# A nanobody on a tetratricopeptide repeat protein

The starting design was a nanobody that set all three CDR loops against a largely helical surface of a tetratricopeptide repeat protein from Pseudomonadota. The structures and binding effects are computed predictions, and experiments might show otherwise.

Target sequence: MDTLTHEQIKEFCQVGDGLLESGDYKAAIGQYNLAWELIPEPKNNWEAATWELTAIGDACFLGGFFISAKESLEYAMTCPDAIGNPFLHLRLGQALYERGETDRAADVLM

Starting nanobody: QVQLQESGGGLVQAGESLRLSCAASGGTFSTYAMGWFRQAPGKEREFVASISWSGRTTYAMDFVKGRFTISRDNSKNTLYLQMNSLKPEDTAVYYCAATNFGGSPKRASIYQYWGQGTQVTVSS

The two are predicted to dock like this:
């Protein structure tokens, strides 16, 4: 990833973080999606992808967008160092539960 | 596997300053969000400040605003907490923490790596 692209990703994340803190989850998701679009293919090879997808997933969950939360967090599981984070498993399980996928929620939480 | 080691704690007089450091090793520091938490005797661990990998800072509003500054130096894999105008109420063990989860930084539960803490004691 070149330096200019990396700095652009950081700038979108900074704006997204501020919006998330203020509770404007939809706007935060928008900024995180802009950062996500800049990650080079294959996106799931980059450590930045783990952070972006969990940020999107958490903002989606807090904003009540449970389909998007589930999808983002599931994809995050394929990204670097993601499987080892217990909170990722907790949040994914919560999103699955909100969608009525209780067997899958139980499996992820175990 | 990230390991975190705090330093810079000690005994100081009210009104003085301290700078805490947290050295990180064993992982990619630049892609982690970092935070400081503290625990006073007989109290629950509480959030102090955080800095995201993108550089956005968040502070606990009521007791640290304007007195504490969090910063990071990715070239040295080091997190800092500059604490100015210290008060006896700031007496606590201060903990460094790290996460690769992009959630709310105030929640201790998102942080998967923790240091062992450094004692800060502020006398009147």
């Amino acid at each position: 990833m070149d330096t200019l692209t990396h700095e652009q990703i950081k700038e979108f994340c900074q704006v997204g973080d501020g919006l998330l803190e203020s509770g404007d989850y939809k706007a935060a998701i928008g900024q995180y999606n802009l950062a996500w679009e800049l990650i080079p293919e294959p996106k799931n090879n980059w450590e930045a992808a783990t952070w972006e997808l969990t940020a999107i997933g958490d903002a989606c969950f807090l904003g009540g967008f449970f389909i998007s939360a589930k999808e983002s967090l599931e994809y995050a599981m394929t990204c670097p160092d993601a499987i080892g984070n217990p909170f990722l498993h907790l949040r994914l399980g919560q999103a699955l539960y909100e969608r009525g996928e209780t067997d899958r929620a139980a499996d992820v939480l175990m | 596997q990230v390991q975190l080691q705090e330093s810079g704690g000690g005994l100081v007089q009210a009104g003085e300053s301290l700078r805490l450091s947290c050295a990180a090793s064993g992982g990619t520091f630049s892609t982690y969000a970092m935070g400081w938490f503290r625990q006073a005797p007989g109290k629950e661990r509480e959030f102090v400040a955080s800095i995201s990998w993108s550089g956005r800072t968040t502070y606990a509003m009521d007791f640290v605003k304007g007195r504490f500054t969090i910063s990071r130096d990715n070239s040295k894999n080091t997190l800092y907490l500059q604490m100015n105008s210290l008060k006896p109420e700031d007496t606590a063990v201060y903990y460094c923490a790290a996460t690769n989860f992009g959630g709310s930084p105030k929640r201790a539960s998102i942080y998967q790596y923790w240091g062992q803490g450094t004692q800060v004691t502020v006398s009147s």

With each chain numbered sequentially, CDR1 residues T28 and T31 hydrogen-bonded to target E47. In CDR2, W53 lay against target I9, K10, C13 and W51, while its neighbours engaged the acidic D17 and E21. In CDR3, N100 bonded to target D81 and N85, and F101 sat among target T54, D58, F87, L88 and R91.

## The polar contacts of the three loops

Round 1 combined T to S at position 57, T to S at position 99 and N to D at position 100, and was highly detrimental to predicted binding. The threonines had contributed little contact, but N100 had hydrogen-bonded to target N85 and the backbone of D81. No reliable pose remained, possibly because aspartate cannot donate hydrogen bonds as an amide does.

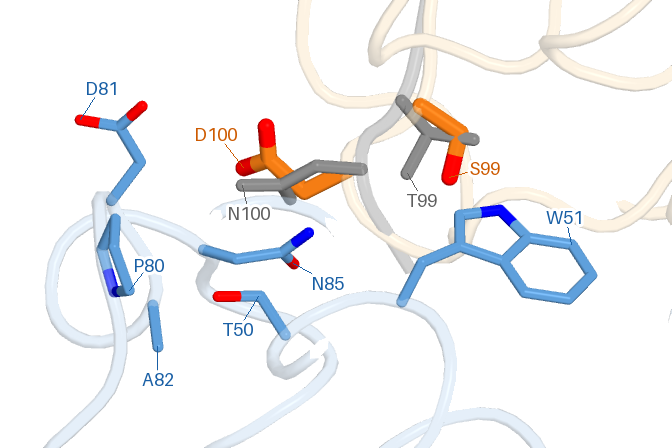
N to D at position 100 and T to S at position 99 are overlaid on the earlier pose near D81 and N85, with old side chains gray, new ones orange and target residues blue. Each close-up shows one of several predicted models, with close polar atoms joined by dashes; the description keeps to bonds found in a majority of the models.

In round 2, the variant with T to S at position 28, S to N at position 54 and R to Y at position 56 performed far worse than the baseline in the predictions. S54 had bonded to target D17, and R56 had formed a salt bridge with target E21. Disturbing these contacts may explain why the variant found no settled position.

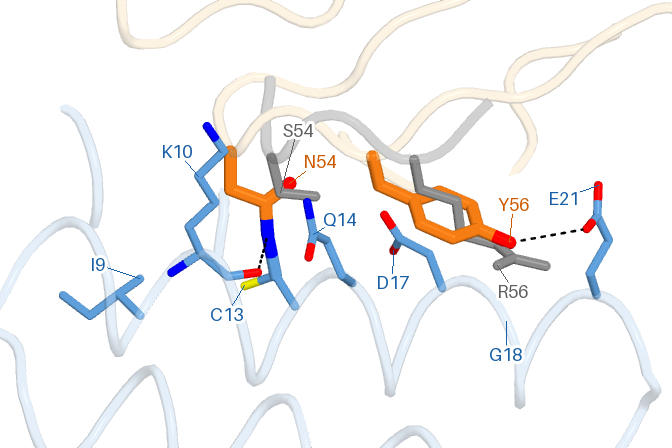
S to N at position 54 and R to Y at position 56 face target Q14, D17 and E21.

The predicted affinity conferred by T to K at position 28, R to E at position 56 and N to F at position 100 trailed the baseline's badly in round 3. The placement became uncertain. Glutamate would put a negative charge beside target D17 and E21, and phenylalanine could not reproduce the hydrogen bonds of N100.

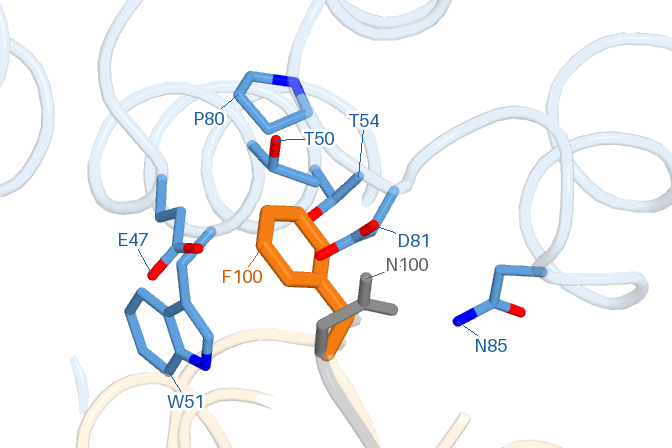
N to F at position 100 is overlaid on the earlier pose near target W51, D81 and N85.

## CDR3 and the surface around target N85

Round 4 examined T to N at position 99, N to F at position 100 and F to Y at position 101. Modelled binding was greatly diminished, with no dependable pose. Besides removing the amide at 100, the mutations added a hydroxyl to a ring that had lain against target F87 and L88, where it may have fitted poorly.

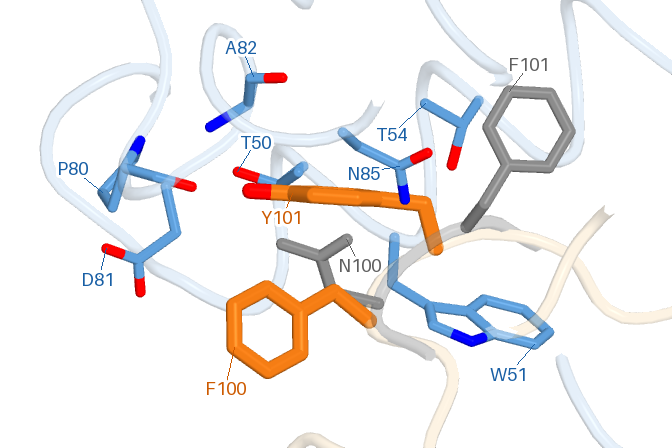
F to Y at position 101 and N to F at position 100 are overlaid on the earlier pose near target T54 and N85.

Round 5 brought T to H at position 28, G to L at position 55 and N to D at position 100: a probable severe impairment. Binder T28 had bonded to target E47, while G55 had only grazed Q14. The variant could not be placed reliably, and the missing amide was again one suspect among several.

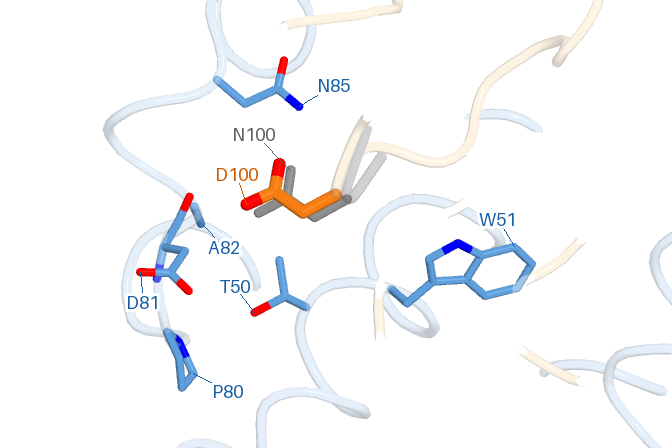
N to D at position 100 is overlaid on the earlier pose near target P80, D81 and N85.

Once F to L at position 101 was introduced in round 6, the nanobody became a much weaker predicted binder. This mutation alone cost it a defined pose. Leucine is also hydrophobic, so the site between target T54, F87 and L88 probably needed the ring's size or flat shape.

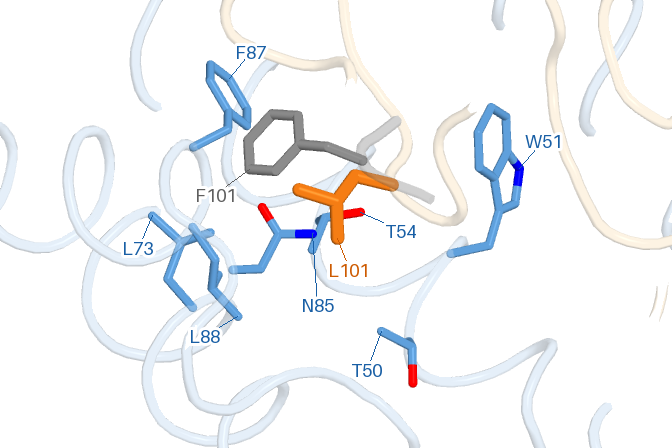
F to L at position 101 appears among target T54, L73, F87 and L88.

## The surfaces around target W51 and L20

For predicted binding, round 7's T to Y at position 31, S to L at position 52 and S to L at position 104 were highly beneficial. Y31 traded a hydrogen bond to target E47 for packing against it. L52 likewise gave up a bond to target D17 and rested against D17 and W51. Where S104 had merely brushed target D58, L104 reached L20, E21 and L62.

The added buried surface plausibly outweighed the lost bonds and the lost contact between binder S54 and target K10, although no mutation was tested alone. All three entered the baseline.

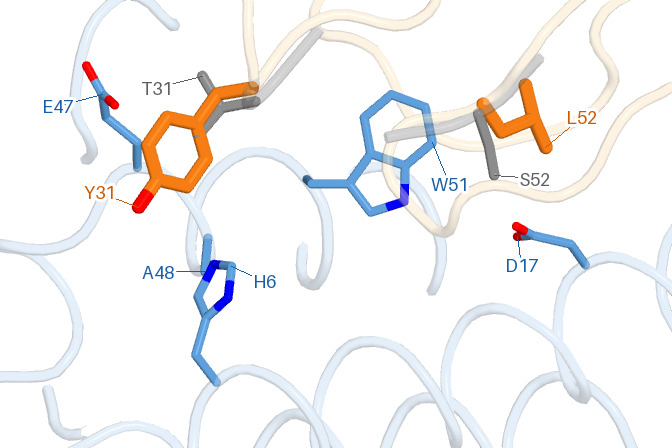
T to Y at position 31 and S to L at position 52 appear with target D17, E47 and W51.

In round 8, the variant with Y to N at position 32 was predicted to perform far worse than this new baseline. Y32 had only skimmed target D81, so its contacts did not explain the loss of a clear pose. The ring may have supported the binder's own loops.

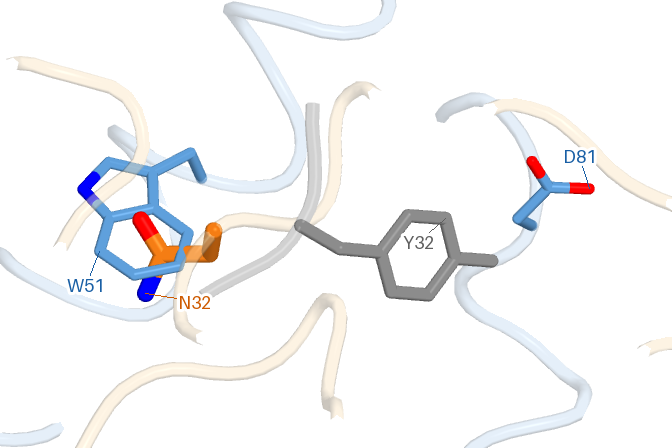
Y to N at position 32 is overlaid on the earlier pose near target W51 and D81.

The computed affinity from Y to I at position 31, W to R at position 53 and G to P at position 102 fell far below the baseline's in round 9. No convincing pose emerged. W53 had spanned target H6, I9, K10, C13, A48 and W51, a surface arginine would probably fill poorly. Proline could also have disrupted the backbone bond from G102 to target T54.

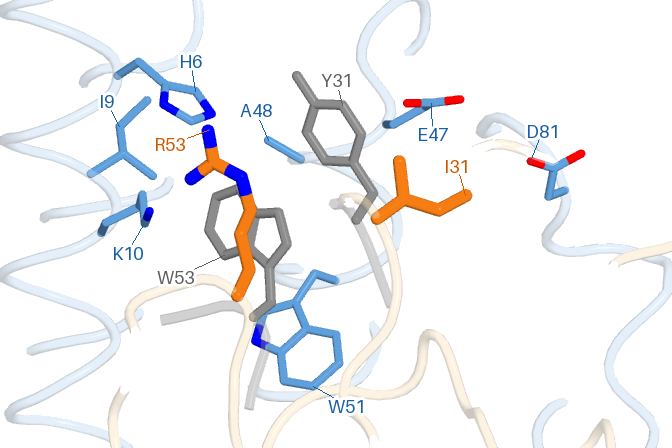
W to R at position 53 and Y to I at position 31 are overlaid on the earlier pose near target I9, E47 and W51.

Round 10 tested L to T at position 52, W to R at position 53 and R to K at position 107. Predicted binding dropped sharply, and the pose was unresolved. L52 and W53 had both covered target W51, and their more polar replacements seemed likelier causes than the conservative change beside target F87.

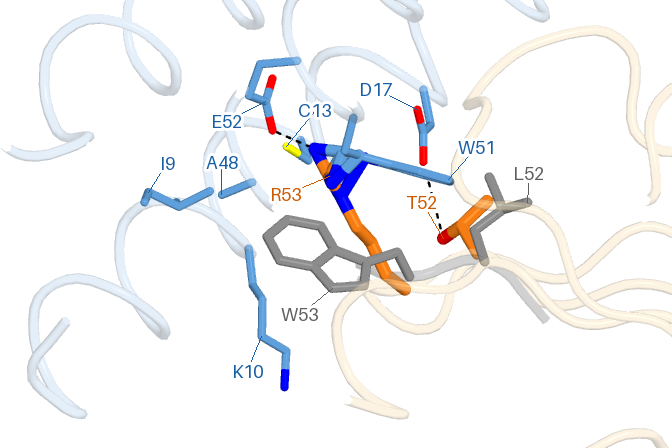
W to R at position 53 and L to T at position 52 face target K10, D17 and W51.

Round 11 joined L to K at position 52, T to N at position 99 and R to G at position 107: a probable large impairment. The variant had no trustworthy placement. Lysine might have paired with target D17, but it would bring charge where leucine had covered W51. Glycine also removed the side chain that had leaned on target F87.

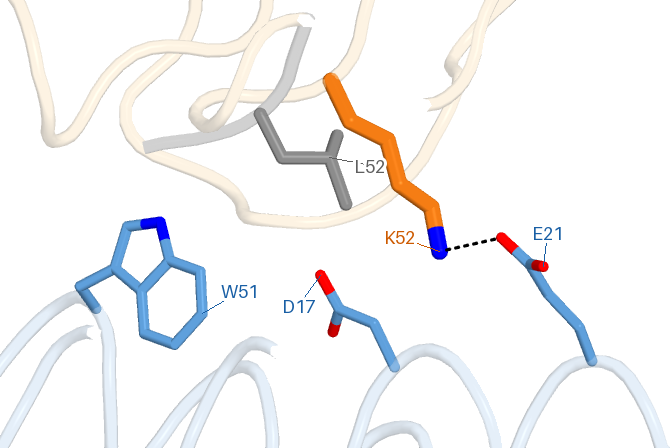
L to K at position 52 appears with target D17, E21 and W51.

## The contacts at target D81 and D17

With N to I at position 100 in round 12, the nanobody was modelled as a far weaker binder. It adopted a different pose, in which I100 lay against target K26, I29 and F65 and bonded through its backbone to N33. The original bonds to target D81 and N85 had therefore probably helped to locate the whole binder.

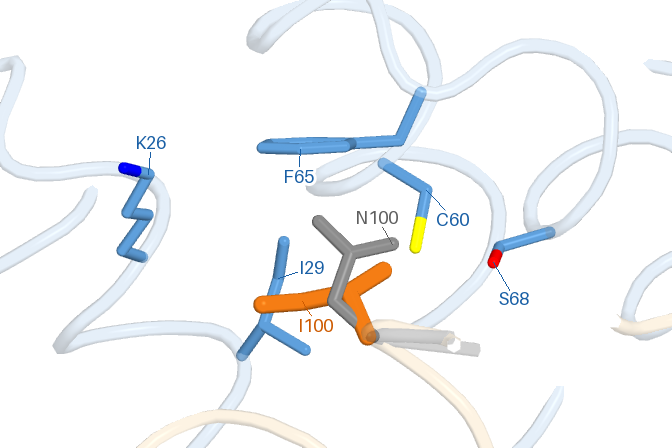
N to I at position 100 appears near target K26, I29 and F65, with the old binder overlaid on the new pose.

As far as predicted binding went, N to H at position 100 in round 13 was very detrimental. No firm pose replaced the old one. Histidine can both donate and accept hydrogen bonds, so target D81 and N85 apparently required a particular size and geometry as well as polarity.

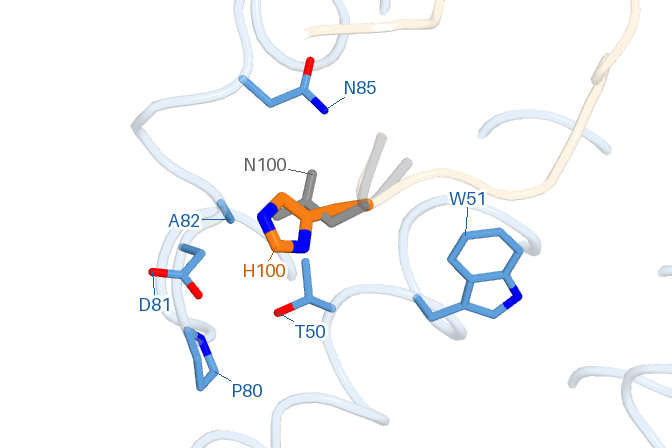
N to H at position 100 is overlaid on the earlier pose near target D81 and N85.

Round 14's variant, with S to R at position 54, G to L at position 103 and L to M at position 104, fared far worse than the baseline in the predictions. S54 had fitted against target C13 and Q14 while bonding to D17, and G103 had lain close to target L20 and D58. Crowding at either small residue could explain why the pose became indeterminate.

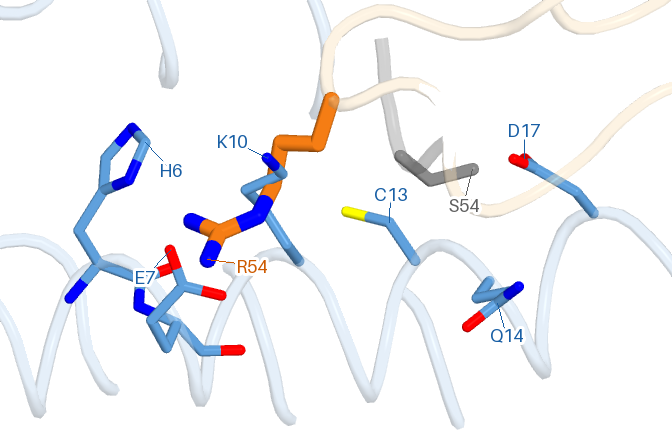
S to R at position 54 is overlaid on the earlier pose near target C13, Q14 and D17.

In round 15, the expected affinity with N to L at position 100 lagged far behind the baseline's. The binder again lacked a definite placement. Leucine is close to asparagine in size but nonpolar, which pointed to the lost hydrogen bonds as the cause.

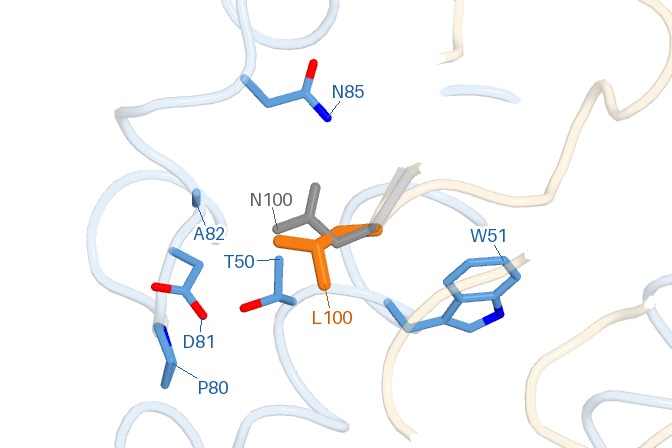
N to L at position 100 is overlaid on the earlier pose near target W51, D81 and N85.

## The patches around target E21 and F87

Round 16 examined L to I at position 104, and predicted binding was enhanced. Leucine had touched target L20, E21 and L62, whereas isoleucine lay against D17 and E21. Binder S54 also gained a backbone bond to target Q14 and lost its packing on C13. The different branching may have shifted the fit along this helix, though the contacts gave no clear reason for the gain. I104 was carried forward.

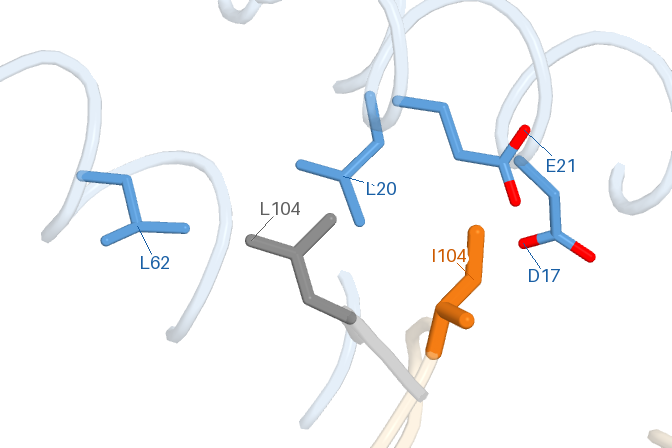
L to I at position 104 appears with target D17, L20, E21 and L62.

Round 17 made Y to S at position 31, I to S at position 104 and I to F at position 110: a probable major impairment. In the baseline, Y31 had bonded to target H6 and rested on H6, E47 and A48, while I110 had met target F87. The serines presumably gave up packing in separate loops, and no credible pose remained in which to judge F110.

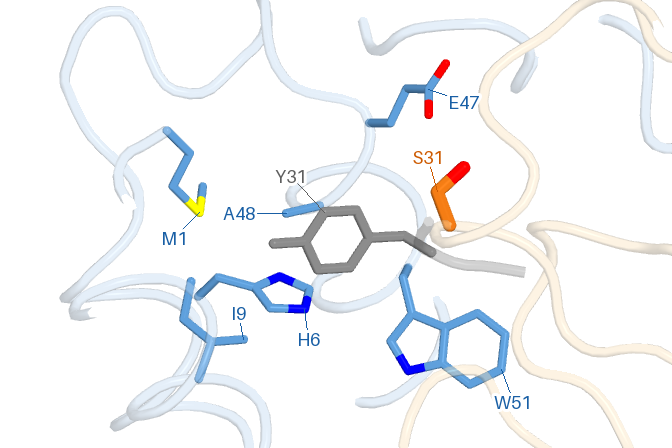
Y to S at position 31 is overlaid on the earlier pose near target H6, E47 and A48.

Once round 18 introduced R to H at position 56, I to L at position 104 and A to E at position 108, the nanobody became a tighter predicted binder. H56 stayed against target D17 and replaced the salt bridge to E21 with a hydrogen bond. The restored L104 covered target L20 and L62, and its backbone bonded to D58. Binder S54 regained target C13 and lost its backbone bond to Q14.

Position 108 made no lasting target contact before or after. Since leucine had earlier trailed isoleucine, the gain probably involved H56, E108 or the combination. This variant became the baseline.

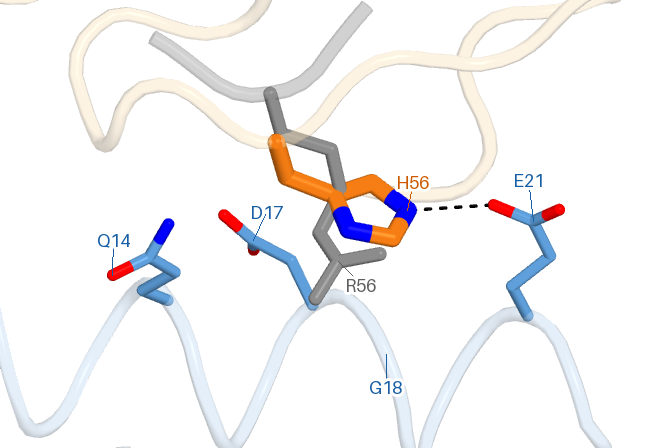
R to H at position 56 faces target D17, G18 and E21.

In round 19, N to S at position 100, F to V at position 101 and S to Y at position 109 were detrimental to predicted binding, though less severely than earlier losses. S100 kept the bond to the target's D81 backbone but lost the one to N85. V101 touched target T54, N85 and F87, giving up the ring's contacts with D58, L73, L88 and R91, and binder W53 left target H6. Y109 now lay against target F87 and L90, and binder Y32 bonded to target D81, but these gains apparently did not compensate.

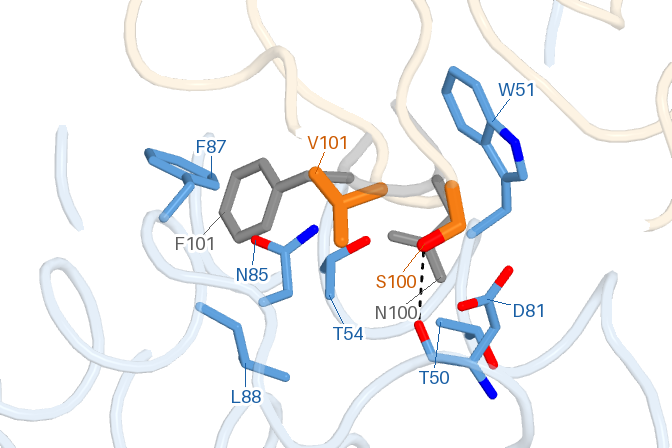
F to V at position 101 and N to S at position 100 appear with target T54, D81, N85 and F87.

## The interface as a whole

The best design came from round 18 and was predicted to bind far better than the start. It carried Y31, L52, H56, L104 and E108.

Final nanobody: QVQLQESGGGLVQAGESLRLSCAASGGTFSYYAMGWFRQAPGKEREFVASILWSGHTTYAMDFVKGRFTISRDNSKNTLYLQMNSLKPEDTAVYYCAATNFGGLPKRESIYQYWGQGTQVTVSS

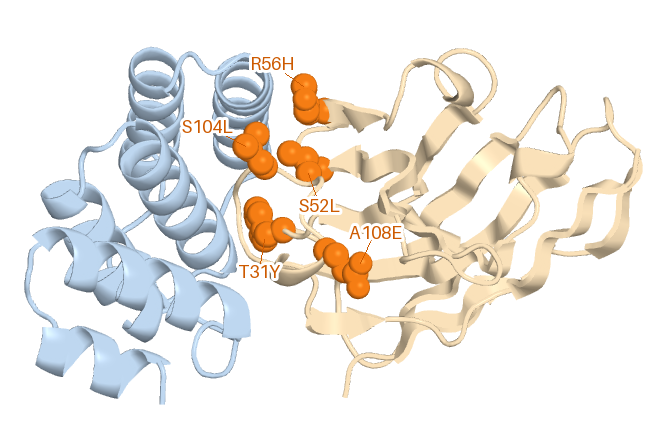
The final complex shows the target in pale blue and the binder in pale orange, with side chains that differ from the start as orange spheres.

The predictions favored a binder anchored by large aromatic rings at 53 and 101 and by asparagine at 100, bonded to target D81 and N85. Around these, they favored tyrosine at 31, leucine at 52 and a branched hydrophobic residue at 104, which were gained as a set. Target D17 and E21 were well served by a small hydrogen-bonding residue at 54 and by histidine or arginine at 56.

The clearest things to avoid were a hydrophobic or bulkier residue at 100, leucine in place of the ring at 101, and asparagine in place of Y32. Combined mutations also argued, less directly, against positive charge at 52 to 54, negative charge at 56 or 100, and replacing the glycines at 102 and 103.